Side-chain changes in an antibody Fv modelled against uracil-DNA glycosylase

A helical glutamate, set between an arginine and a phenylalanine, is the most distinctive residue of the site examined on the target, uracil-DNA glycosylase. All structures and outcomes here come from computing and comparing predicted interfaces, and none is measured.

Target sequence: MECENLKKCPFYNDKMDIESGLGQLYKRRYCEGDKTQCARYKVFQTLGREFVPVDLYPNMHERAKKIIEQNK

Starting antibody Fv: VH: EVQLVESGGGLVQPGGSLRLSCAASGFTFSDYGMNWVRQAPGKGLEWVSWINPNSSLIYYADSVKGRFTISRDNAKNSLSLQMNSLRDEDTAVYYCARRHSLGTVAALGVWGQGTTVTVSS VL: DIQMTQSPSSVSASVGDRVTITCRASQGISNYLAWYQQKPGKAPKFLIYAASRLHSGVPSRFSGSGSGTDFTLTISSLQPEDFATYYCLQYRKIPLTFGGGTKVEIK

In silico complex, binder last:
């Protein structure tokens, strides 16, 4: 399930620091693969853009859970 | 430019109802949670309600629970507040507000001009 | 709920004075604190977020400090346009809560 937020996502558009090989892996896995596993997507869908940290990488599942729990 | 414009305020008797609207422009409305904040005459600011982007999460201040209903129409870029069983203490200027888009978990950075609700016999 | 205690409730000051306004949170809010300026009949104007970061276009005479529970807004040299009511807001948790306000008046 490809993410619908790719045009505006700072991770997908290389605005967040990451080693290039790992960055491509996460884009394939989350952005172009299964958006429902992306930490950024989970926070965005639940709470909105204003709750998505600039340093929340797609693989940070526990951080996303905490943000959602703390702001429910 | 980012704008929020409230409307629907007026004079209403206690026990009456009123529906406020907020028209949003200059940003992708469906990406943001939205807030109502009110200010009684000569008093401070009070947060009233918040709704997330897809309306699946809604919170109210205790003072309005059960009487007010926040809603949104993302196709029309509009936020609404249905106010029922109005009381004298609901008299206030009502602002719609959005959090600022800079940084994570930002403060209320975008405000409308407000619309005035007067609840009086 | 997080209660915000703002002090003083009012201050009389002259142009050029240094003005200090404080807010205290009933529990830790890290740096999730904002400051607003409001003039009669107008919506609040966003001044400071993250306790200390100035919003775009805000004059450098405004500064914020603090973390955790104790926060300060300082106006280093009061100008005529700064006579207004100032509010803090905690935005760490819902419900969002404001301080009671500080009215800065001409002495």
């Amino acid at each position: 399930m490809e993410c619908e937020n790719l045009k505006k996502c700072p991770f997908y558009n290389d605005k967040m620091d990451i080693e290039s090989g790992l960055g491509q892996l996460y884009k394939r896995r989350y952005c172009e693969g299964d958006k429902t596993q992306c930490a950024r997507y989970k926070v965005f869908q639940t709470l909105g853009r204003e709750f998505v940290p600039v340093d929340l990488y797609p693989n940070m599942h526990e951080r996303a859970k905490k943000i959602i729990e703390q702001n429910k | 430019e980012v704008q929020l414009v409230e409307s629907g305020g007026g004079l209403v008797q206690p026990g009456g109802s009123l529906r406020l609207s907020c028209a949003a422009s200059g940003f992708t409305f469906s990406d943001y949670g939205m807030n109502w904040v009110r200010q009684a005459p000569g008093k401070g600011l009070e947060w009233v309600s918040w709704i997330n982007p897809n309306s699946s999460l809604i919170y109210y201040a205790d003072s309005v629970k059960g009487r007010f209903t926040i809603s949104r129409d993302n196709a029309k870029n509009s936020l609404s507040l249905q106010m029922n069983s109005l009381r004298d203490e609901d008299t206030a200027v009502y602002y719609c507000a959005r959090r600022h888009s800079l940084g994570t978990v930002a403060a209320l950075g975008v405000w409308g001009q407000g619309t005035t609700v007067t609840v009086s016999s | 709920d997080i209660q915000m205690t703002q002090s003083p409730s009012s201050v009389s000051a002259s142009v050029g004075d240094r003005v200090t306004i404080t807010c205290r949170a009933s529990q830790g809010i890290s740096n999730y604190l904002a400051w607003y300026q409001q003039k009669p009949g107008k919506a609040p104007k966003f001044l400071i977020y993250a306790a200390s970061r100035l919003h775009s276009g805000v004059p450098s005479r405004f500064s914020g400090s603090g973390s955790g529970t104790d926060f300060t807004l300082t106006i280093s040299s009061l100008q005529p346009e700064d006579f207004a009511t100032y509010y803090c807001l905690q935005y760490r948790k819902i419900p969002l809560t404001f301080g009671g306000g500080t009215k800065v008046e001409i002495k």

Binder residues are labelled VH or VL and numbered sequentially along each chain, without an antibody numbering scheme. Each variant is compared with the working design, the best so far. Initially this is the starting Fv, which cannot be placed reliably on the target.

The first variant combines VH p.Gly33Asn in CDR-H1 and VH p.Asn52Tyr in CDR-H2, where no contacts can yet be assigned. The pair likely makes the Fv a looser binder and is dropped. Placement remains uncertain, so no contact explains the result.

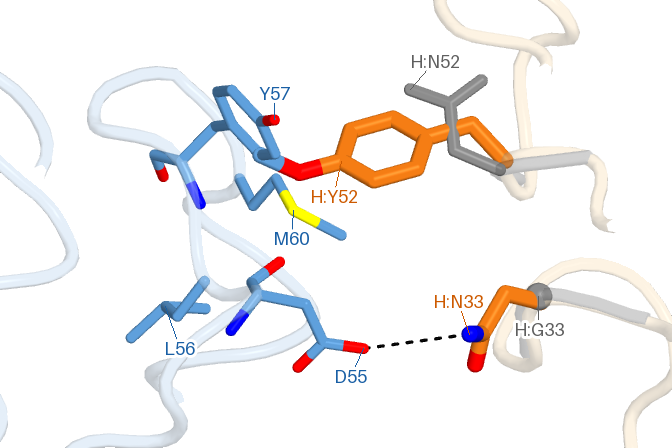
VH p.Asn52Tyr and p.Gly33Asn near target Asp55, Leu56, Tyr57 and Met60, with the old binder laid onto the new pose, old side chains gray, new ones orange and target residues blue. Only one of the repeated predictions is pictured each time, with dashes for its possible hydrogen bonds; a bond that most other predictions lack is treated as absent in the text.

VL p.Ile94Arg replaces a CDR-L3 isoleucine whose partners are likewise undefined. Predicted binding rises, and the change is kept. The Fv now takes a defined position, with VL Arg94 resting against target Asn71 and hydrogen-bonding to the backbone of target Asn71 and Lys72. A long hydrogen-bond donor probably secures this end of the target as isoleucine cannot.

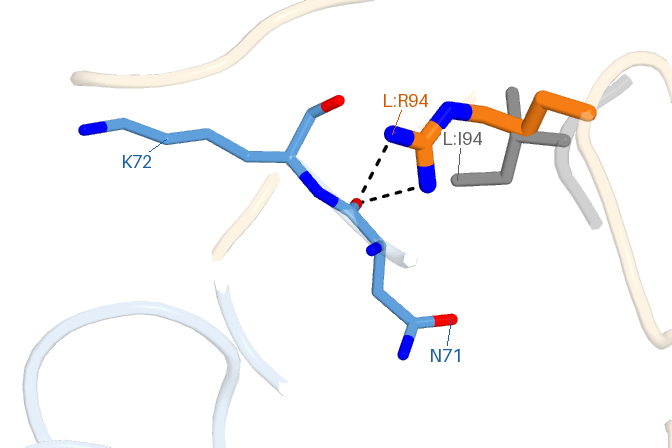
VL p.Ile94Arg beside target Asn71 and Lys72.

VH p.Gly33Ser, p.Leu57Ile and p.Ala106Phe come together. The VH Gly33 backbone hydrogen-bonds to target Glu50, VH Leu57 lies against target Lys72, and VH Ala106 in CDR-H3 grazes target Glu50. Modelled recognition is far poorer in this variant, which is discarded. It has no dependable placement, and the three effects cannot be separated.

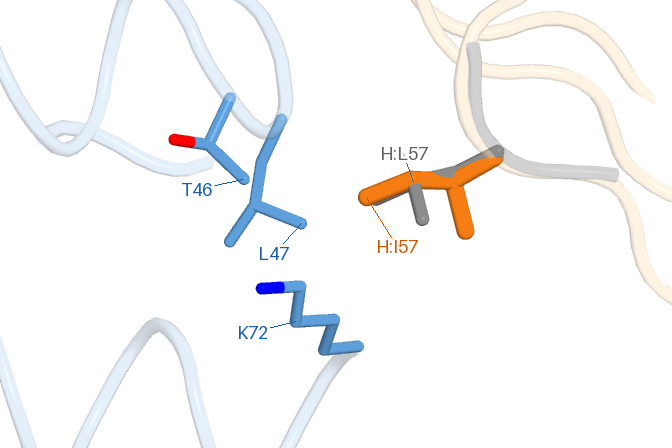
VH p.Leu57Ile near target Thr46, Leu47 and Lys72, with the variant laid onto the earlier design's pose.

VH p.Met34Phe alters a CDR-H1 residue with no lasting target contact. It is a large setback for predicted binding, so methionine stays. The binding orientation becomes uncertain, perhaps because the rigid ring disturbs the packing that supports the loop.

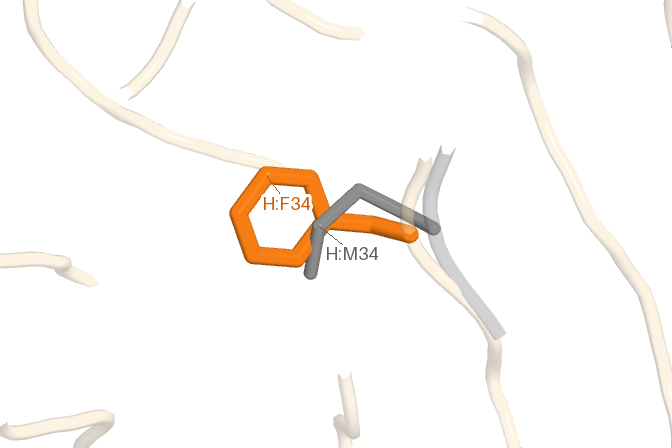
VH p.Met34Phe, with no target residue close enough to be drawn.

VH p.Trp50Phe shrinks a CDR-H2 ring that lightly touches target Leu47, Glu50 and Phe51. Given this change, computed binding drops sharply, and tryptophan is retained. No reliable complex emerges, suggesting that the larger ring shapes the binding surface more than its light contacts imply.

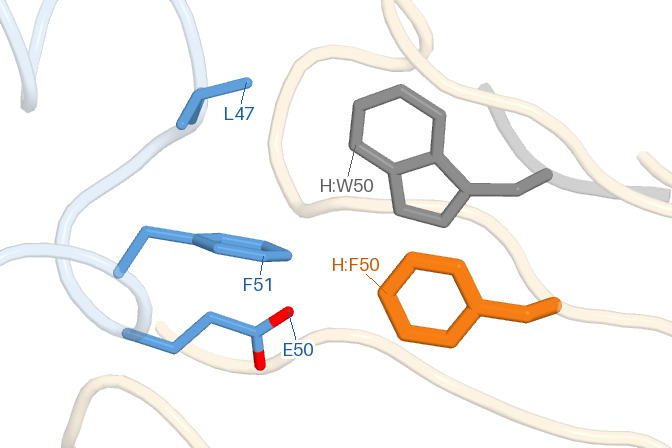
VH p.Trp50Phe near target Leu47, Glu50 and Phe51.

VH p.Pro53Arg in CDR-H2 is paired with VH p.Arg99Tyr in CDR-H3. The proline rests on target Leu47 and Gly48, and the arginine on target Glu50 and Phe51. The modelled complex suggests that the pair tightens binding, and both enter the working design. VH Arg53 lies along target Phe44, Gln45 and Gly48 and hydrogen-bonds to that glutamine, while VH Tyr99 keeps its predecessor's partners. The arginine's reach, the tyrosine's aromatic surface or both may be responsible.

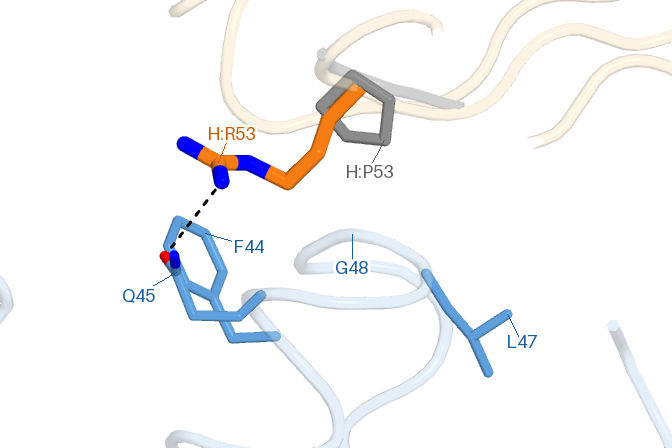
VH p.Pro53Arg beside target Phe44, Gln45, Leu47 and Gly48.

VH p.Asp31Gln replaces a CDR-H1 aspartate that forms salt bridges with target Lys8 and Arg49, contacts target Phe44 and Arg49, and bonds to the latter's backbone. The change likely yields a looser binder and is rejected. Glutamine preserves the packing and backbone bond, but the salt bridges disappear, as does the hydrogen bond from VH Thr28 to target Lys8. This basic patch appears to favor a negative charge.

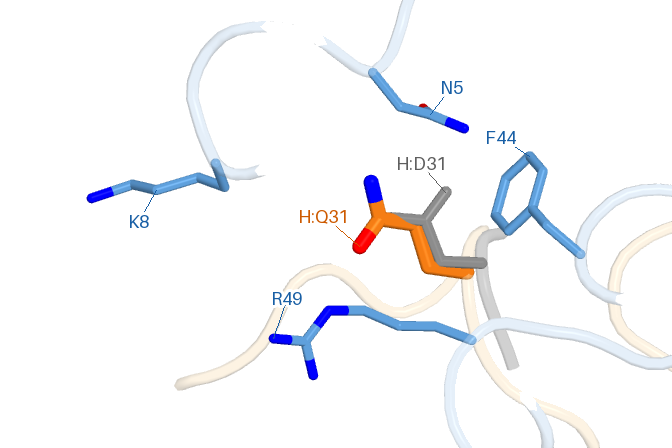
VH p.Asp31Gln near target Asn5, Lys8, Phe44 and Arg49.

VH p.Gly33Ser is next made alone, at the glycine whose backbone bonds to target Glu50. Binding rises in the prediction, and serine is carried forward. It keeps the backbone bond and adds a side-chain hydrogen bond to the same glutamate. A small hydroxyl suits a carboxylate partner, and this gain apparently outweighs the loss of the VH Thr28 and Asp31 links to target Lys8.

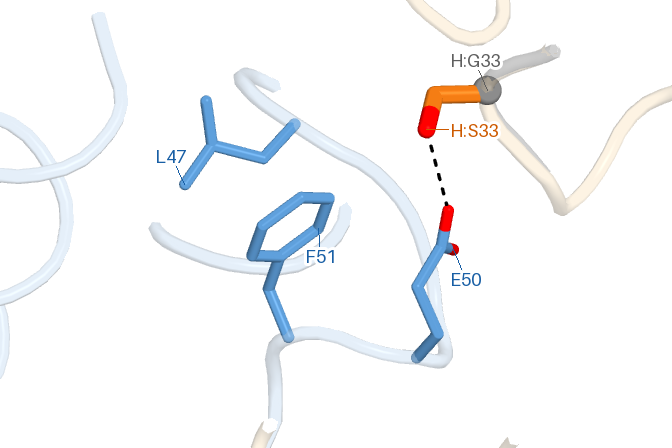
VH p.Gly33Ser beside target Leu47, Glu50 and Phe51.

VH p.Asn54Leu, p.Leu57Ile and p.Ala107Thr follow. In CDR-H2, VH Asn54 brushes target Gln45 and VH Leu57 contacts target Lys72, while VH Ala107 in CDR-H3 has no consistent partner. Predicted recognition is poorer, and the variant is set aside. The new residues make much the same contacts, but VH Val105 leaves target Phe51, possibly through a loop shift that cannot be assigned to one change.

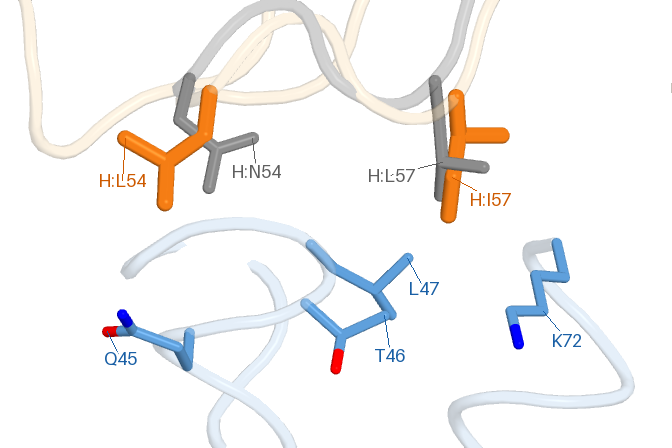
VH p.Leu57Ile and p.Asn54Leu near target Gln45, Thr46, Leu47 and Lys72.

VH p.Leu57Ile, at the contact with target Lys72, is now combined with VL p.Tyr91Arg, at a CDR-L3 tyrosine without a stable target contact. The pair is a setback for modelled binding and is not kept. Isoleucine still meets target Lys72, and VL Arg91 hydrogen-bonds to target Asn71. However, VH Gly103 loses its backbone bond to target Val54 and VH Val105 leaves target Phe51, so the cost may lie in CDR-H3.

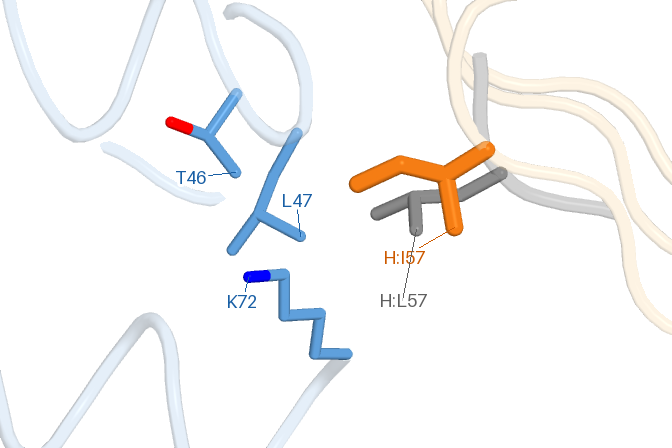
VH p.Leu57Ile near target Thr46, Leu47 and Lys72.

The next variant carries VH p.Arg53Pro, VH p.Val105Lys and VL p.Arg53Asn. VH Arg53 engages target Phe44, Gln45 and Gly48, VH Val105 rests on target Phe51, and VL Arg53 in CDR-L2 makes no regular contact. Expected binding drops steeply, and the working design stands. The Fv is no longer placed reliably. Losing the VH arginine's reach and putting a charge beside target Phe51 are both plausible causes.

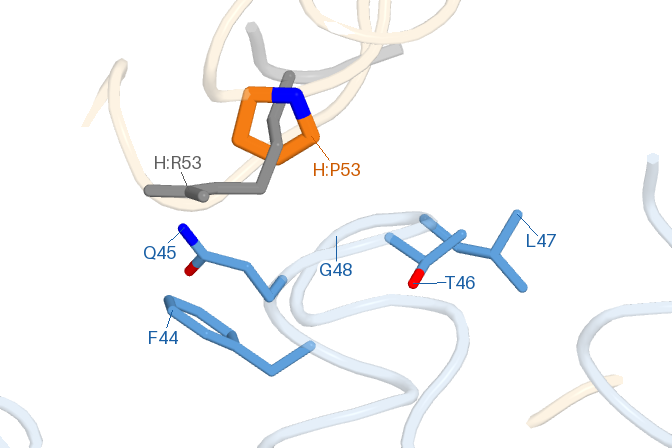
VH p.Arg53Pro beside target Phe44, Gln45, Thr46, Leu47 and Gly48.

VH p.Asn54Leu and VL p.Tyr91Arg replace the asparagine that skims target Gln45 and the tyrosine that lacks a steady partner. The modelled complex suggests much looser binding, and neither is adopted. Leucine barely reaches target Gln45, and VL Arg91 again bonds to target Asn71. VH Ser101, Gly103 and Val105 lose their contacts with target Glu50, Val54 and Phe51, respectively, and this wider release of CDR-H3 may explain the size of the decline.

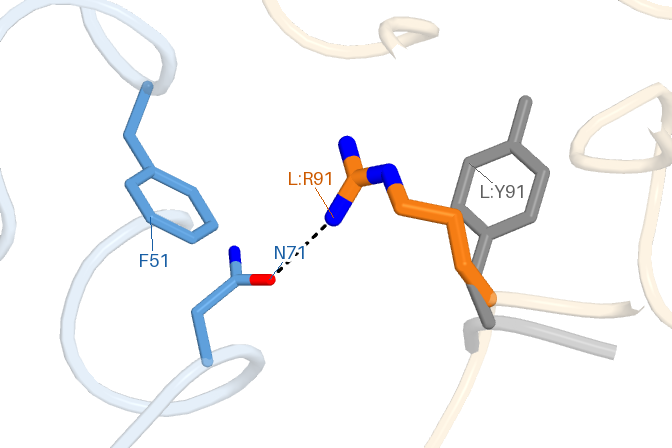
VL p.Tyr91Arg near target Phe51 and Asn71.

VH p.Ala106Phe, VL p.His55Tyr in CDR-L2 and VL p.Tyr91Arg alter residues that have no persistent target contact in the working design. Together they are a large improvement for predicted binding, and all are kept. VH Phe106 settles against target Glu50 and Phe51 as VH Val105 leaves the latter. VL Arg91 only grazes target Asn71, and VL Tyr55 has no steady partner. VH Thr28 and Asp31 regain target Lys8, and VH Arg53 adds a backbone bond to target Leu47. Aromatic packing may contribute, but no change is isolated, and both VH Phe106 and VL Arg91 appear in poorer variants, so context probably matters.

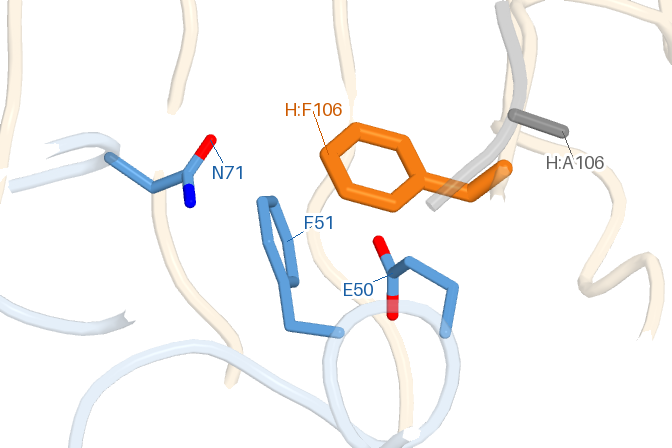
VH p.Ala106Phe beside target Glu50, Phe51 and Asn71.

VH p.Tyr59Glu replaces a CDR-H2 tyrosine that lies against target Lys72 and hydrogen-bonds to its backbone. It likely makes the Fv a far looser binder and is rejected. Glutamate hardly reaches the lysine, and the VH Asp31 bridge to target Lys8 and VH Gly103 bond to target Val54 are lost. New contacts from VH Trp50 to target Leu47 and VL Arg91 to target Asn71 do not compensate. The ring and hydroxyl seem to serve better than a complementary charge.

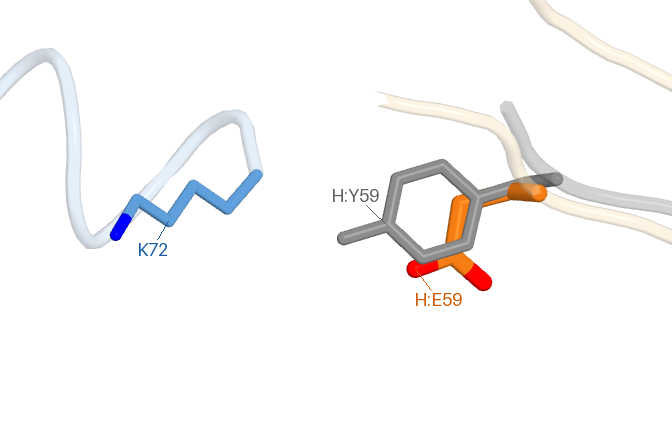
VH p.Tyr59Glu beside target Lys72.

VH p.Gly103Ile and VL p.Arg92Gln alter the glycine bonded to the backbone of target Val54 and a CDR-L3 arginine that brushes target Gln70. Computed binding drops markedly, and both are discarded. VH Ile103 contacts target Phe51 and Pro53 but lacks the backbone bond, while VH Ser101 and Phe106 lose their packing. A branched side chain may distort a turn that suits glycine, although the VL change could also contribute.

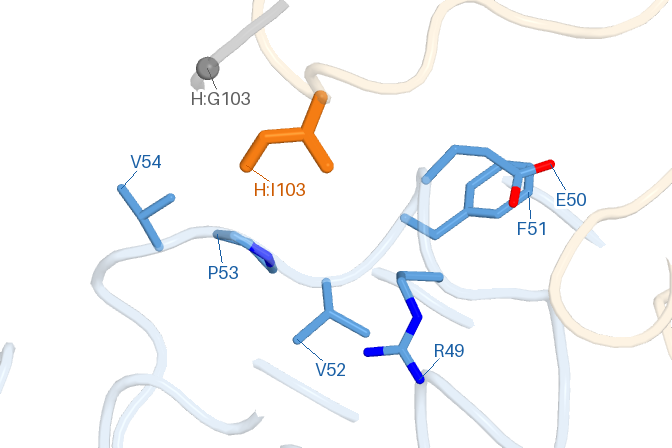
VH p.Gly103Ile near target Arg49 through Val54, with the old binder laid onto the new pose.

VH p.Tyr32His, p.Trp50Arg and p.Asn54Arg are introduced together. VH Tyr32 in CDR-H1 rests on target Arg49 and Glu50, VH Trp50 now contacts target Phe51, and VH Asn54 skims target Gln45. Predicted recognition is far poorer, and the working design is unchanged. No trustworthy placement remains to explain this, though replacing large aromatic residues with more polar ones may remove needed packing.

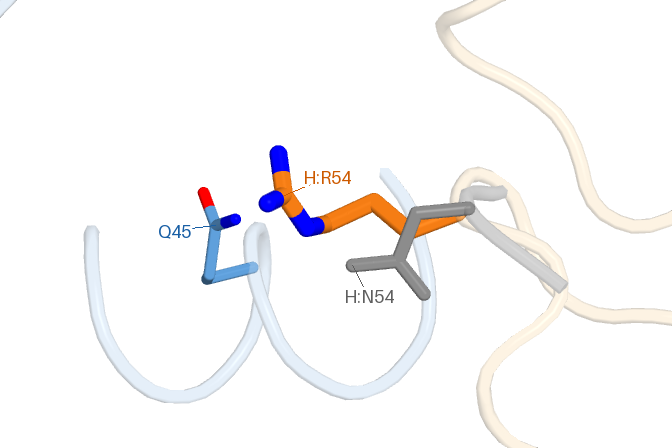
VH p.Asn54Arg near target Gln45, with the variant laid onto the earlier design's pose.

The best design overall carries VH p.Gly33Ser, p.Pro53Arg, p.Arg99Tyr and p.Ala106Phe with VL p.His55Tyr, p.Tyr91Arg and p.Ile94Arg. It is predicted to bind far better than the starting Fv, through a confidently modelled interface.

Final sequence: VH: EVQLVESGGGLVQPGGSLRLSCAASGFTFSDYSMNWVRQAPGKGLEWVSWINRNSSLIYYADSVKGRFTISRDNAKNSLSLQMNSLRDEDTAVYYCARYHSLGTVFALGVWGQGTTVTVSS VL: DIQMTQSPSSVSASVGDRVTITCRASQGISNYLAWYQQKPGKAPKFLIYAASRLYSGVPSRFSGSGSGTDFTLTISSLQPEDFATYYCLQRRKRPLTFGGGTKVEIK

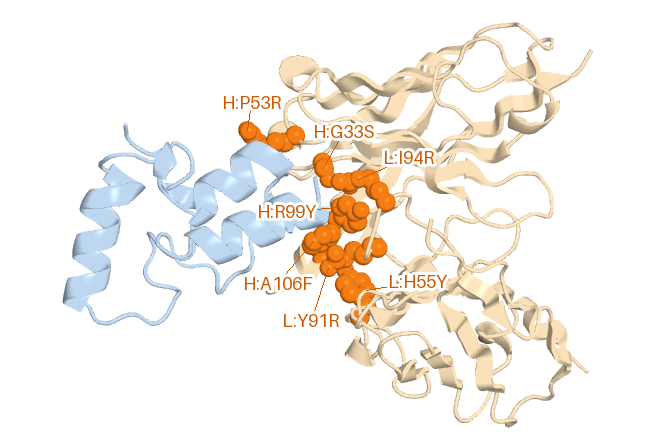
The whole final complex, with the target pale blue, the binder pale orange and side chains that differ from the start as orange spheres.

The predictions favor a binder that surrounds target Glu50 and Phe51 with aromatic side chains, here VH Tyr32, Trp50, Tyr99 and Phe106, and offers the glutamate a small hydroxyl at VH Ser33. Around this center, they favor an acid at VH Asp31 for target Lys8 and Arg49, a long donor at VL Arg94 for the backbone of target Asn71 and Lys72, and a hydroxyl-bearing ring at VH Tyr59. The long VH Arg53 beside target Gln45 and the flexible VH Gly103 beside target Val54 also appear useful, although they, like VH Tyr32, Tyr99 and Phe106, are tested only in combinations.

The predictions disfavor neutralizing VH Asp31, shrinking VH Trp50, putting a ring at VH Met34 or trading VH Tyr59 for an acid. Every combination that alters VH Asn54 or Leu57 also fares worse, and a new peripheral hydrogen bond does not appear to repay the loss of CDR-H3 contacts.